# Designing a minibinder for a Veillonella phage tail assembly protein

The target is a phage tail assembly protein from Veillonella, or possibly one domain of it.

Target sequence: METIKLVKPIMINDKEVSELHFDFNKLTSADFFDLEQESRMLGEITPNIVWGAKYRAMVAVKACKEKIKFEDIRDLMTFKDVAKITEAAANFLQFLD

Starting binder: SRRRRIRRIIIQIIDAIISLPVVIRYYYDKGIFTGGDVDDDTTFWFYLDVYQLLRSIIKLIRKLIRVLRE

Co-folded model of the target and the binder:
């Protein structure tokens, strides 16, 4: 499980959150297939899905223990914080070896 | 094997480098550089795509150098 401290705290369900906790290992193969399709519907354009920022964000949302939504990424989070969580997802997807 | 790891890293670097002009062309076609009425959401994802690709390439190059020095 990975903990990421936010530069700017966000409001989730009327509660201020300053840290997000991610469990990427809970994701199933079906989750990754579904997230690829969903990200393409949201406009993900990278030829290889693993480079896509939207895909990485959706993987992070799915793995997050706090009940964030994909819309919260753009609406609530700073660019720096989004970069942190997408990089965590990227590390899980590509650099686990 | 070490050789297999090196080959995989090189392929990943090439794949990431090839993806960058695809992303740039896509957003160029959407008007990101021409001062058109491009919304803030599109601009946000463009910068994140470019940033994440560049970081991935740098990290893969650093990984390759590290493996070569083993």
């Amino acid at each position: 499980m990975e903990t990421i401290k936010l530069v700017k705290p966000i409001m989730i369900n009327d509660k201020e959150v300053s840290e997000l906790h991610f469990d990427f290992n809970k994701l199933t193969s079906a989750d990754f297939f579904d997230l690829e399709q969903e990200s393409r519907m949201l406009g993900e354009i990278t030829p290889n899905i693993v480079w896509g920022a939207k895909y990485r964000a959706m993987v992070a949302v799915k793995a997050c223990k706090e009940k964030i939504k994909f819309e919260d990424i753009r609406d609530l989070m700073t660019f720096k914080d989004v970069a942190k969580i997408t990089e965590a997802a990227a590390n899980f997807l590509q650099f686990l070896d | 094997s070490r050789r297999r790891r090196i080959r995989r890293i090189i392929i990943q670097i090439i794949d990431a480098i090839i993806s960058l002009p695809v992303v740039i062309r896509y957003y160029y076609d959407k008007g990101i550089f021409t001062g058109g009425d491009v919304d803030d959401d599109t601009t946000f994802w463009f910068y994140l795509d470019v940033y994440q690709l560049l970081r991935s390439i740098i990290k893969l190059i650093r990984k390759l150098i590290r493996v070569l020095r083993e």

Every structure and binding effect here is a computed prediction, with no experimental measurement behind it.

## Along the binder's two helices

Q: What happens if the binder takes Q to Y at position 12 and L to I at position 48?

A: The pair is expected to hurt. In helix 1, Y12 gains packing against target W51 and L96. In helix 2, I48 keeps target A53, F79 and V82 but loses A83, perhaps because its branched shape fits less well. The template, meaning the best design so far, remains the starting binder.

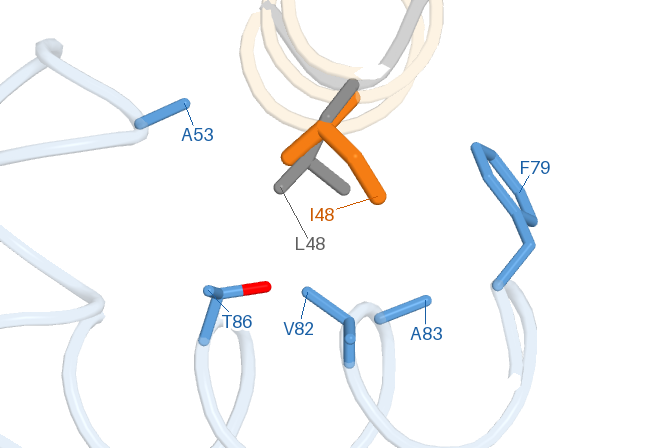
L to I at position 48 near target A53, F79, V82 and A83, with the old side chain gray, the new one orange and target residues blue. In every panel, a dashed line is a polar contact in that particular model; the text goes by what most predictions agree on, which may be fewer bonds.

Q: What about A to R at position 16, D to N at position 49 and Q to F at position 52?

A: By the model, this variant is far less likely to bind, and it has no reliable pose. In the template, A16 rests on target W51, D49 hydrogen-bonds to target A53's backbone, and Q52 to target R56, T86 and the A83 backbone. Added bulk may crowd these sites, but no single mutation can be blamed.

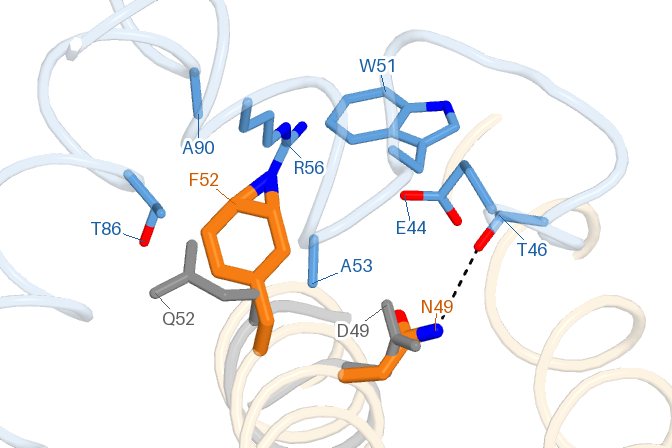
Q to F at position 52 and D to N at position 49, with target E44, A53, R56 and T86.

Q: How do A to L at position 16 and Q to N at position 52 fare?

A: Predicted binding is about unchanged, so the template stays. L16 still lies against target W51, while the shorter N52 gives up glutamine's hydrogen bonds. Either those bonds are dispensable or the two mutations offset each other.

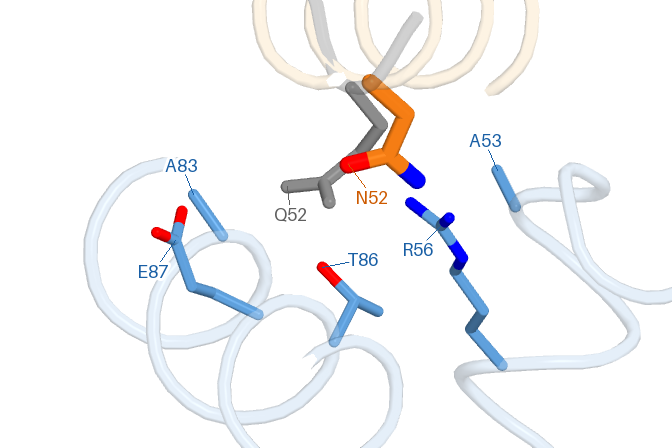
Q to N at position 52, with target R56, A83 and T86.

Q: And A to V at position 16 alone?

A: The model sees little difference, and A16 stays. Valine also packs against target W51, but binder D15 and L53 stop doing so. The extra bulk seems merely to redistribute contact around the ring.

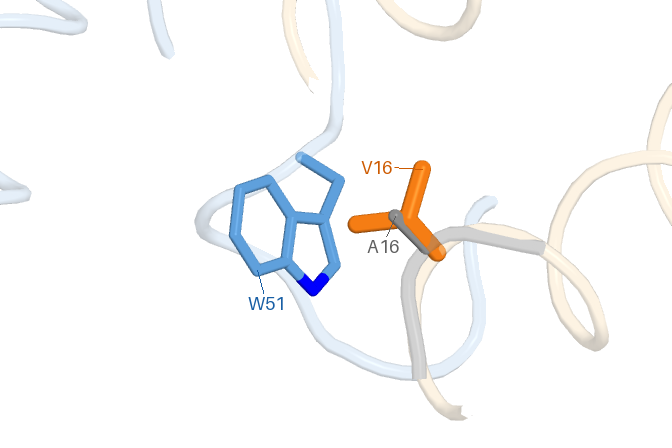
A to V at position 16, with target W51.

Q: What follows from L to Y at position 48 with L to A at position 60?

A: These are predicted to weaken binding severely, leaving no dependable pose. Tyrosine may overfill the hydrophobic patch under L48, while alanine may fall short of target W51 and F95, which L60 touches. Both leucines are retained.

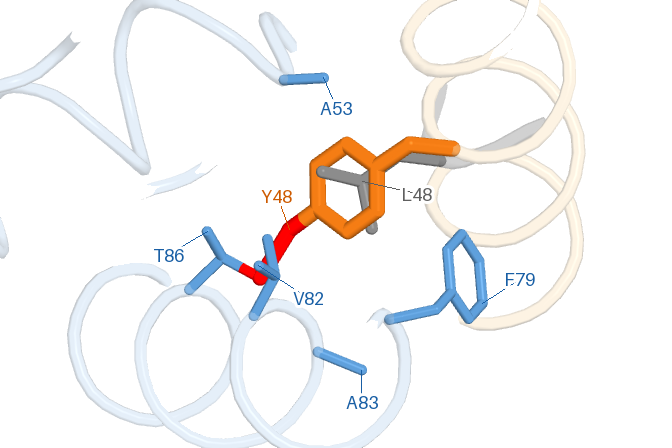
L to Y at position 48, with target A53, F79, V82 and A83.

## The target's loops and charged residues

Q: Suppose we make R to M at position 8 and D to E at position 40?

A: The expected effect is negligible, and neither is kept. M8 cannot form arginine's salt bridge with target D97, suggesting that this bridge contributes little. Binder position 40 goes from grazing target R74 to having no lasting contact.

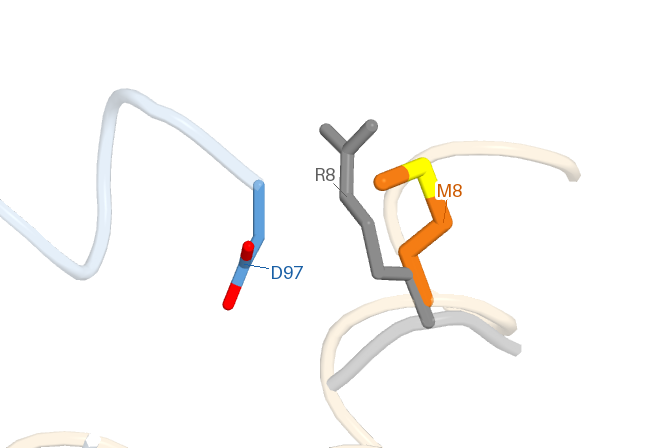
R to M at position 8, with target D97.

Q: What of Q to S at position 12, W to F at position 45 and Q to R at position 52?

A: Binding becomes much less likely by the model, which cannot place this variant with confidence. The template's Q12 only brushes the target, but W45 spans target A53, K54, A57, F70 and I73, and phenylalanine may cover less. R52 would also bring positive charge near target R56. Either could contribute.

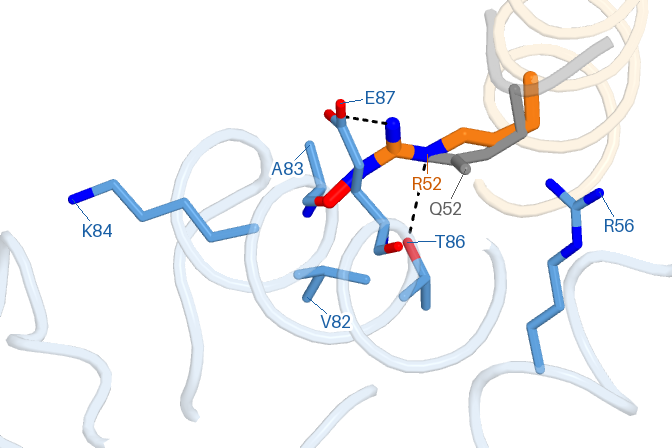
Q to R at position 52, with target R56, T86 and E87.

Q: What does S to N at position 19 do?

A: It is predicted to strengthen binding, and this variant becomes the template. In helix 1, serine hardly reaches target P47 and W51. Asparagine packs against target T46, P47, N48 and W51 and hydrogen-bonds to the N48 backbone. Its longer, polar side chain appears to suit a loop with an available backbone partner.

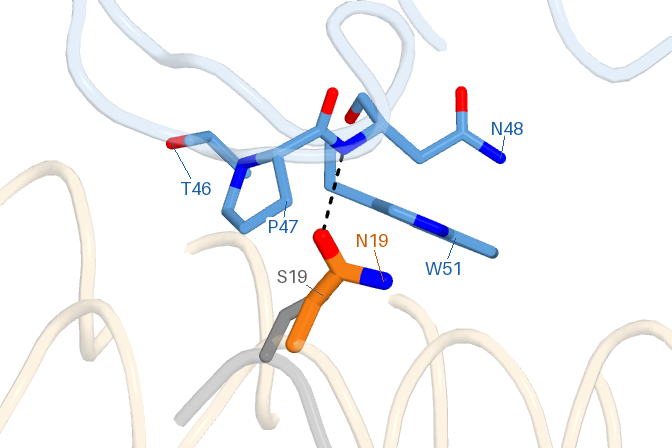
S to N at position 19, with target T46, P47, N48 and W51.

Q: Now, D to N at position 15 with D to G at position 41?

A: Together they are expected to hurt badly. N15 keeps the hydrogen bond to target N48 but loses the one to W51, and binder N19 stops packing on both residues. G41 forfeits the salt bridge to target R74 and may loosen helix 2. Both aspartates stay.

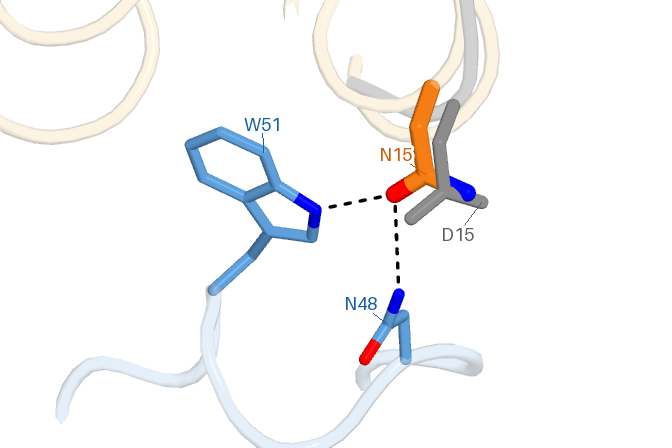
D to N at position 15, with target N48 and W51.

Q: How about K to Y at position 59?

A: The prediction hardly moves, so K59 remains. Lysine forms a salt bridge with target E87 and a hydrogen bond with N91, whereas tyrosine only skims target F95. Those polar links apparently add little, perhaps because water competes for them.

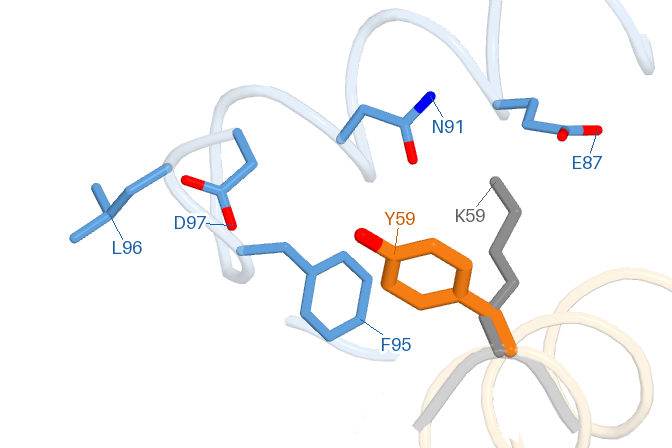
K to Y at position 59, with target E87, N91 and F95.

Q: What comes of N to M at position 19 and R to M at position 66?

A: This variant is less likely to bind, by the model, and is set aside. M19 still packs against target T46, P47 and W51, but its side chain cannot hydrogen-bond to the N48 backbone. Binder position 66 has no persistent contact either way, so the lost bond is the likelier cause.

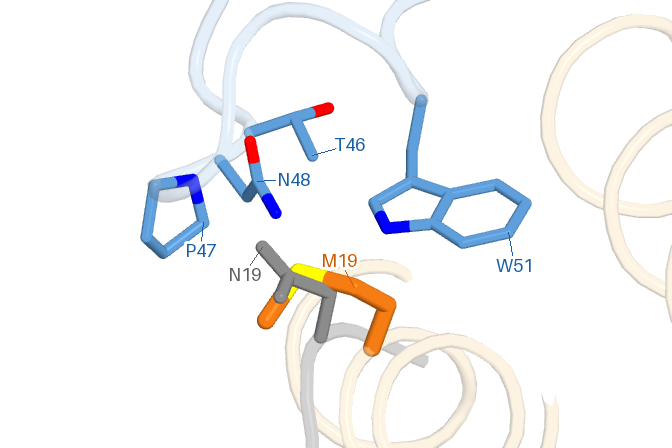
N to M at position 19, with target T46, P47, N48 and W51.

Q: And D to E at position 41 with R to S at position 55?

A: The combination is expected to help, and both mutations join the template. E41 packs against target R74 in place of aspartate's salt bridge, while S55 gives up arginine's packing and salt bridge with target E87. Binder R8 gains packing on target D97, yet the contacts do not readily explain the improvement.

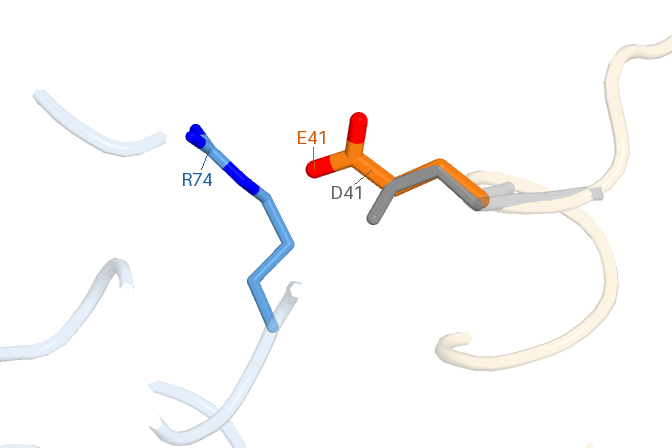
D to E at position 41, with target R74.

## Around target W51, R56 and F79

Q: What if we make S to K at position 56 and L to F at position 60?

A: The model predicts much weaker binding and finds no trustworthy pose, so both are dropped. The template's S56 touches target W51 and hydrogen-bonds to target R56, which could repel a lysine. F60 might also crowd W51, where leucine sits.

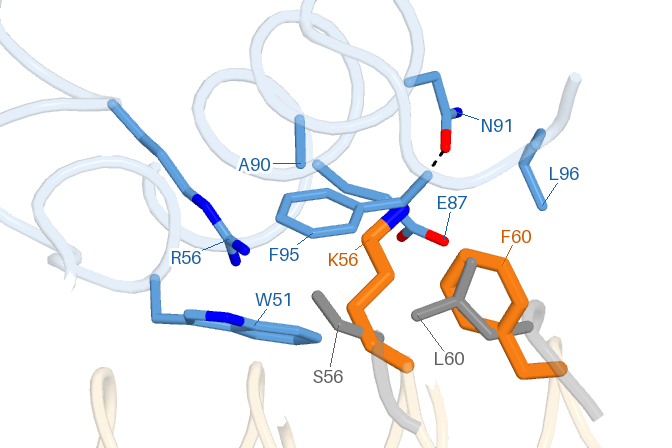
S to K at position 56 and L to F at position 60, with target W51, R56 and F95.

Q: What is the effect of A to P at position 16?

A: It is expected to hurt greatly, and alanine stays. P16 still touches target W51, but binder D15 loses packing on target N48, and binder N19 on W51. Since valine is tolerated here, the likely trouble is the backbone: proline lacks the amide hydrogen a helix needs and may distort helix 1.

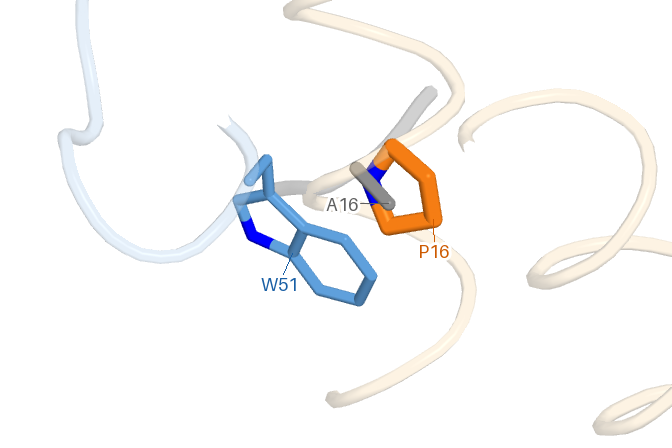
A to P at position 16, with target W51.

Q: How does the binder respond to D to S at position 15, N to I at position 19 and Y to I at position 47?

A: Predicted binding weakens sharply, leaving the template in place. S15 loses the hydrogen bonds to target N48 and W51, I19 retains only W51, and binder V23 leaves target I45 and T46. I47 still packs on target F79, so the loosened hold on the loop is the more plausible cause.

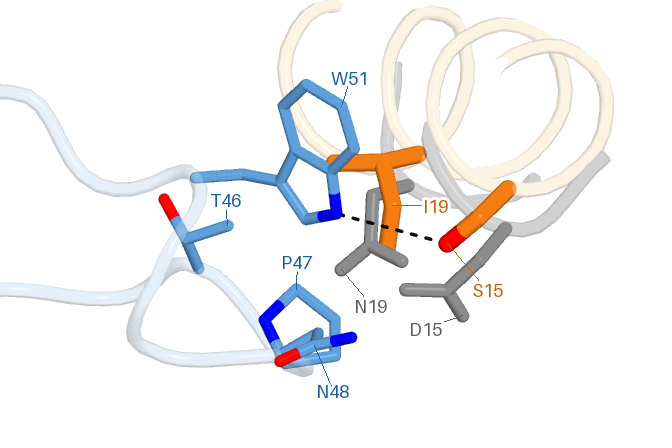
N to I at position 19 and D to S at position 15, with target T46, P47, N48 and W51.

Q: What about P to I at position 21, T to I at position 43 and S to D at position 56?

A: The variant is more likely to bind, by the model, and all three are carried forward. D56 stays against target W51 and turns serine's hydrogen bond with target R56 into a salt bridge. Neither isoleucine makes steady target contact, though replacing proline may stabilize helix 1. The credit cannot be divided among them.

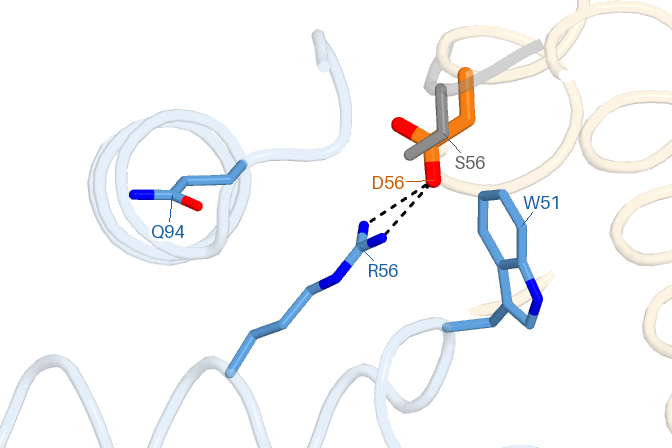
S to D at position 56, with target W51 and R56.

Q: What results from W to I at position 45, Q to Y at position 52 and K to L at position 63?

A: A large loss of binding is predicted, with no convincing pose, and none is adopted. The template's K63 is marginal to the interface. Isoleucine probably cannot match W45's coverage of target A53, K54 and F70, and tyrosine may be too large for Q52's place beside target R56 and T86.

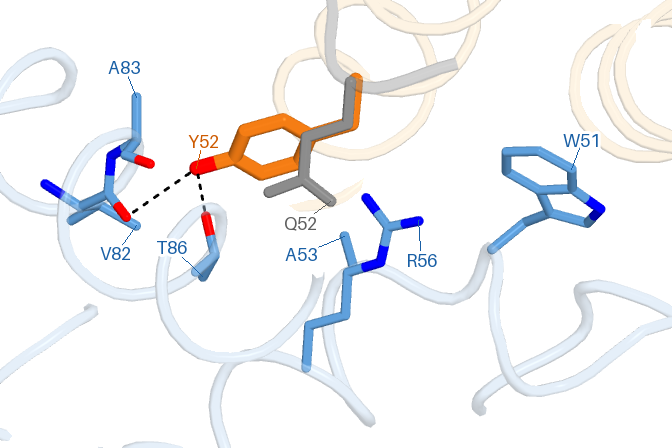
Q to Y at position 52, with target A53, R56 and T86.

Q: And F to M at position 44 with D to E at position 56?

A: These are expected to hurt, so the template holds. M44 largely loses phenylalanine's packing on target F79 and V82. E56 keeps target W51 but trades the R56 salt bridge for a hydrogen bond to target Q94, suggesting that length matters as well as charge. Either loss could be responsible.

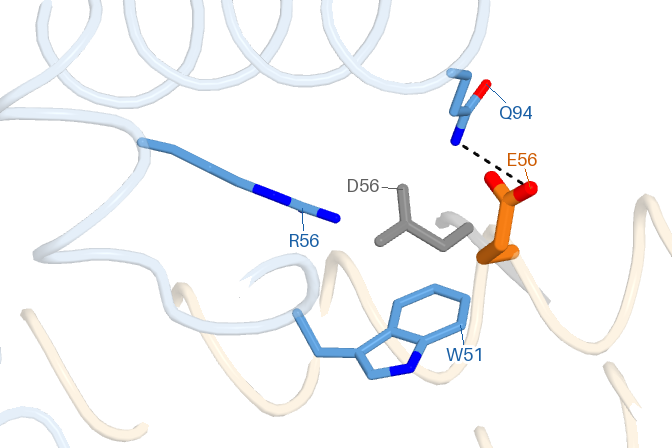
D to E at position 56, with target W51, R56 and Q94.

Q: What does L to M at position 48 change?

A: Very little in predicted binding, and leucine stays. Methionine covers the same target residues, A53, F79, V82 and A83, probably because its flexible hydrophobic chain adapts to the same space.

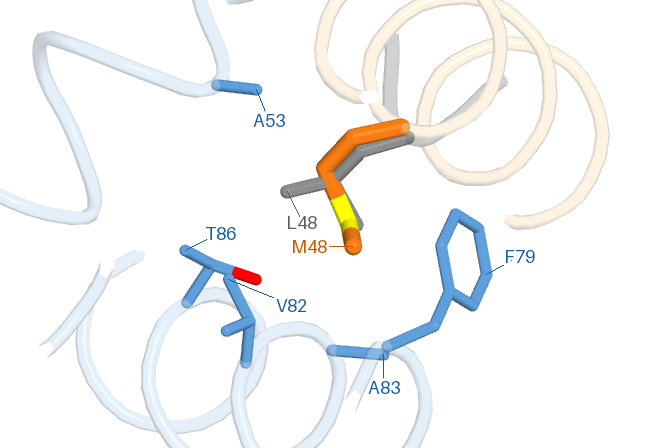
L to M at position 48, with target A53, F79, V82 and A83.

## The whole interface

The best design carries N19, I21, E41, I43, S55 and D56. It is predicted to bind far better than the starting binder, with a confidently modelled interface.

Final binder: SRRRRIRRIIIQIIDAIINLIVVIRYYYDKGIFTGGDVDDETIFWFYLDVYQLLSDIIKLIRKLIRVLRE

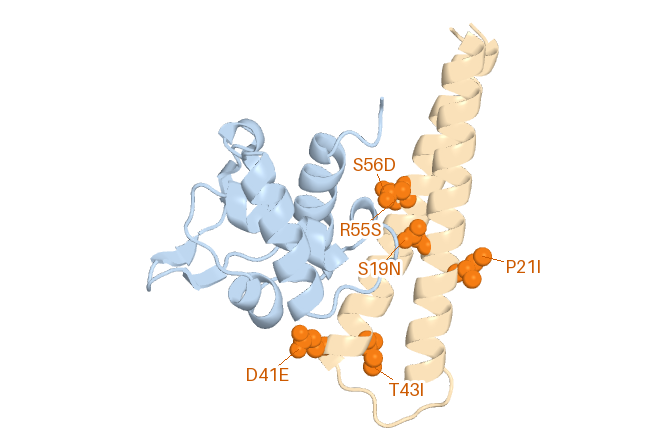
The final complex, with the target pale blue, the binder pale orange and side chains that differ from the start as orange spheres.

On helix 1, the predictions favor polar side chains, D15 and N19, that hydrogen-bond to the target loop at N48 and W51. N19 is the only gain isolated by a single mutation. Binder position 16 accepts alanine or valine against W51, but proline should be avoided. Binder V22, V23 and Y26, never varied, cover target P47 and I45.

On helix 2, they favor aromatic F44 and W45, with leucine or methionine at position 48, over the target's A53, F70, F79 and V82. Near target R56, they favor a modestly sized polar residue at position 52 and a short acidic one at position 56. Variants with bulky residues at 52, tyrosine at 48, a smaller residue at 45 or lysine at 56 all fare poorly, though each carries other mutations too.

Salt bridges to target E87 and D97 look dispensable. The predictions favor preserving the hydrophobic fit and the hydrogen bonds at the loop ahead of those charge pairs.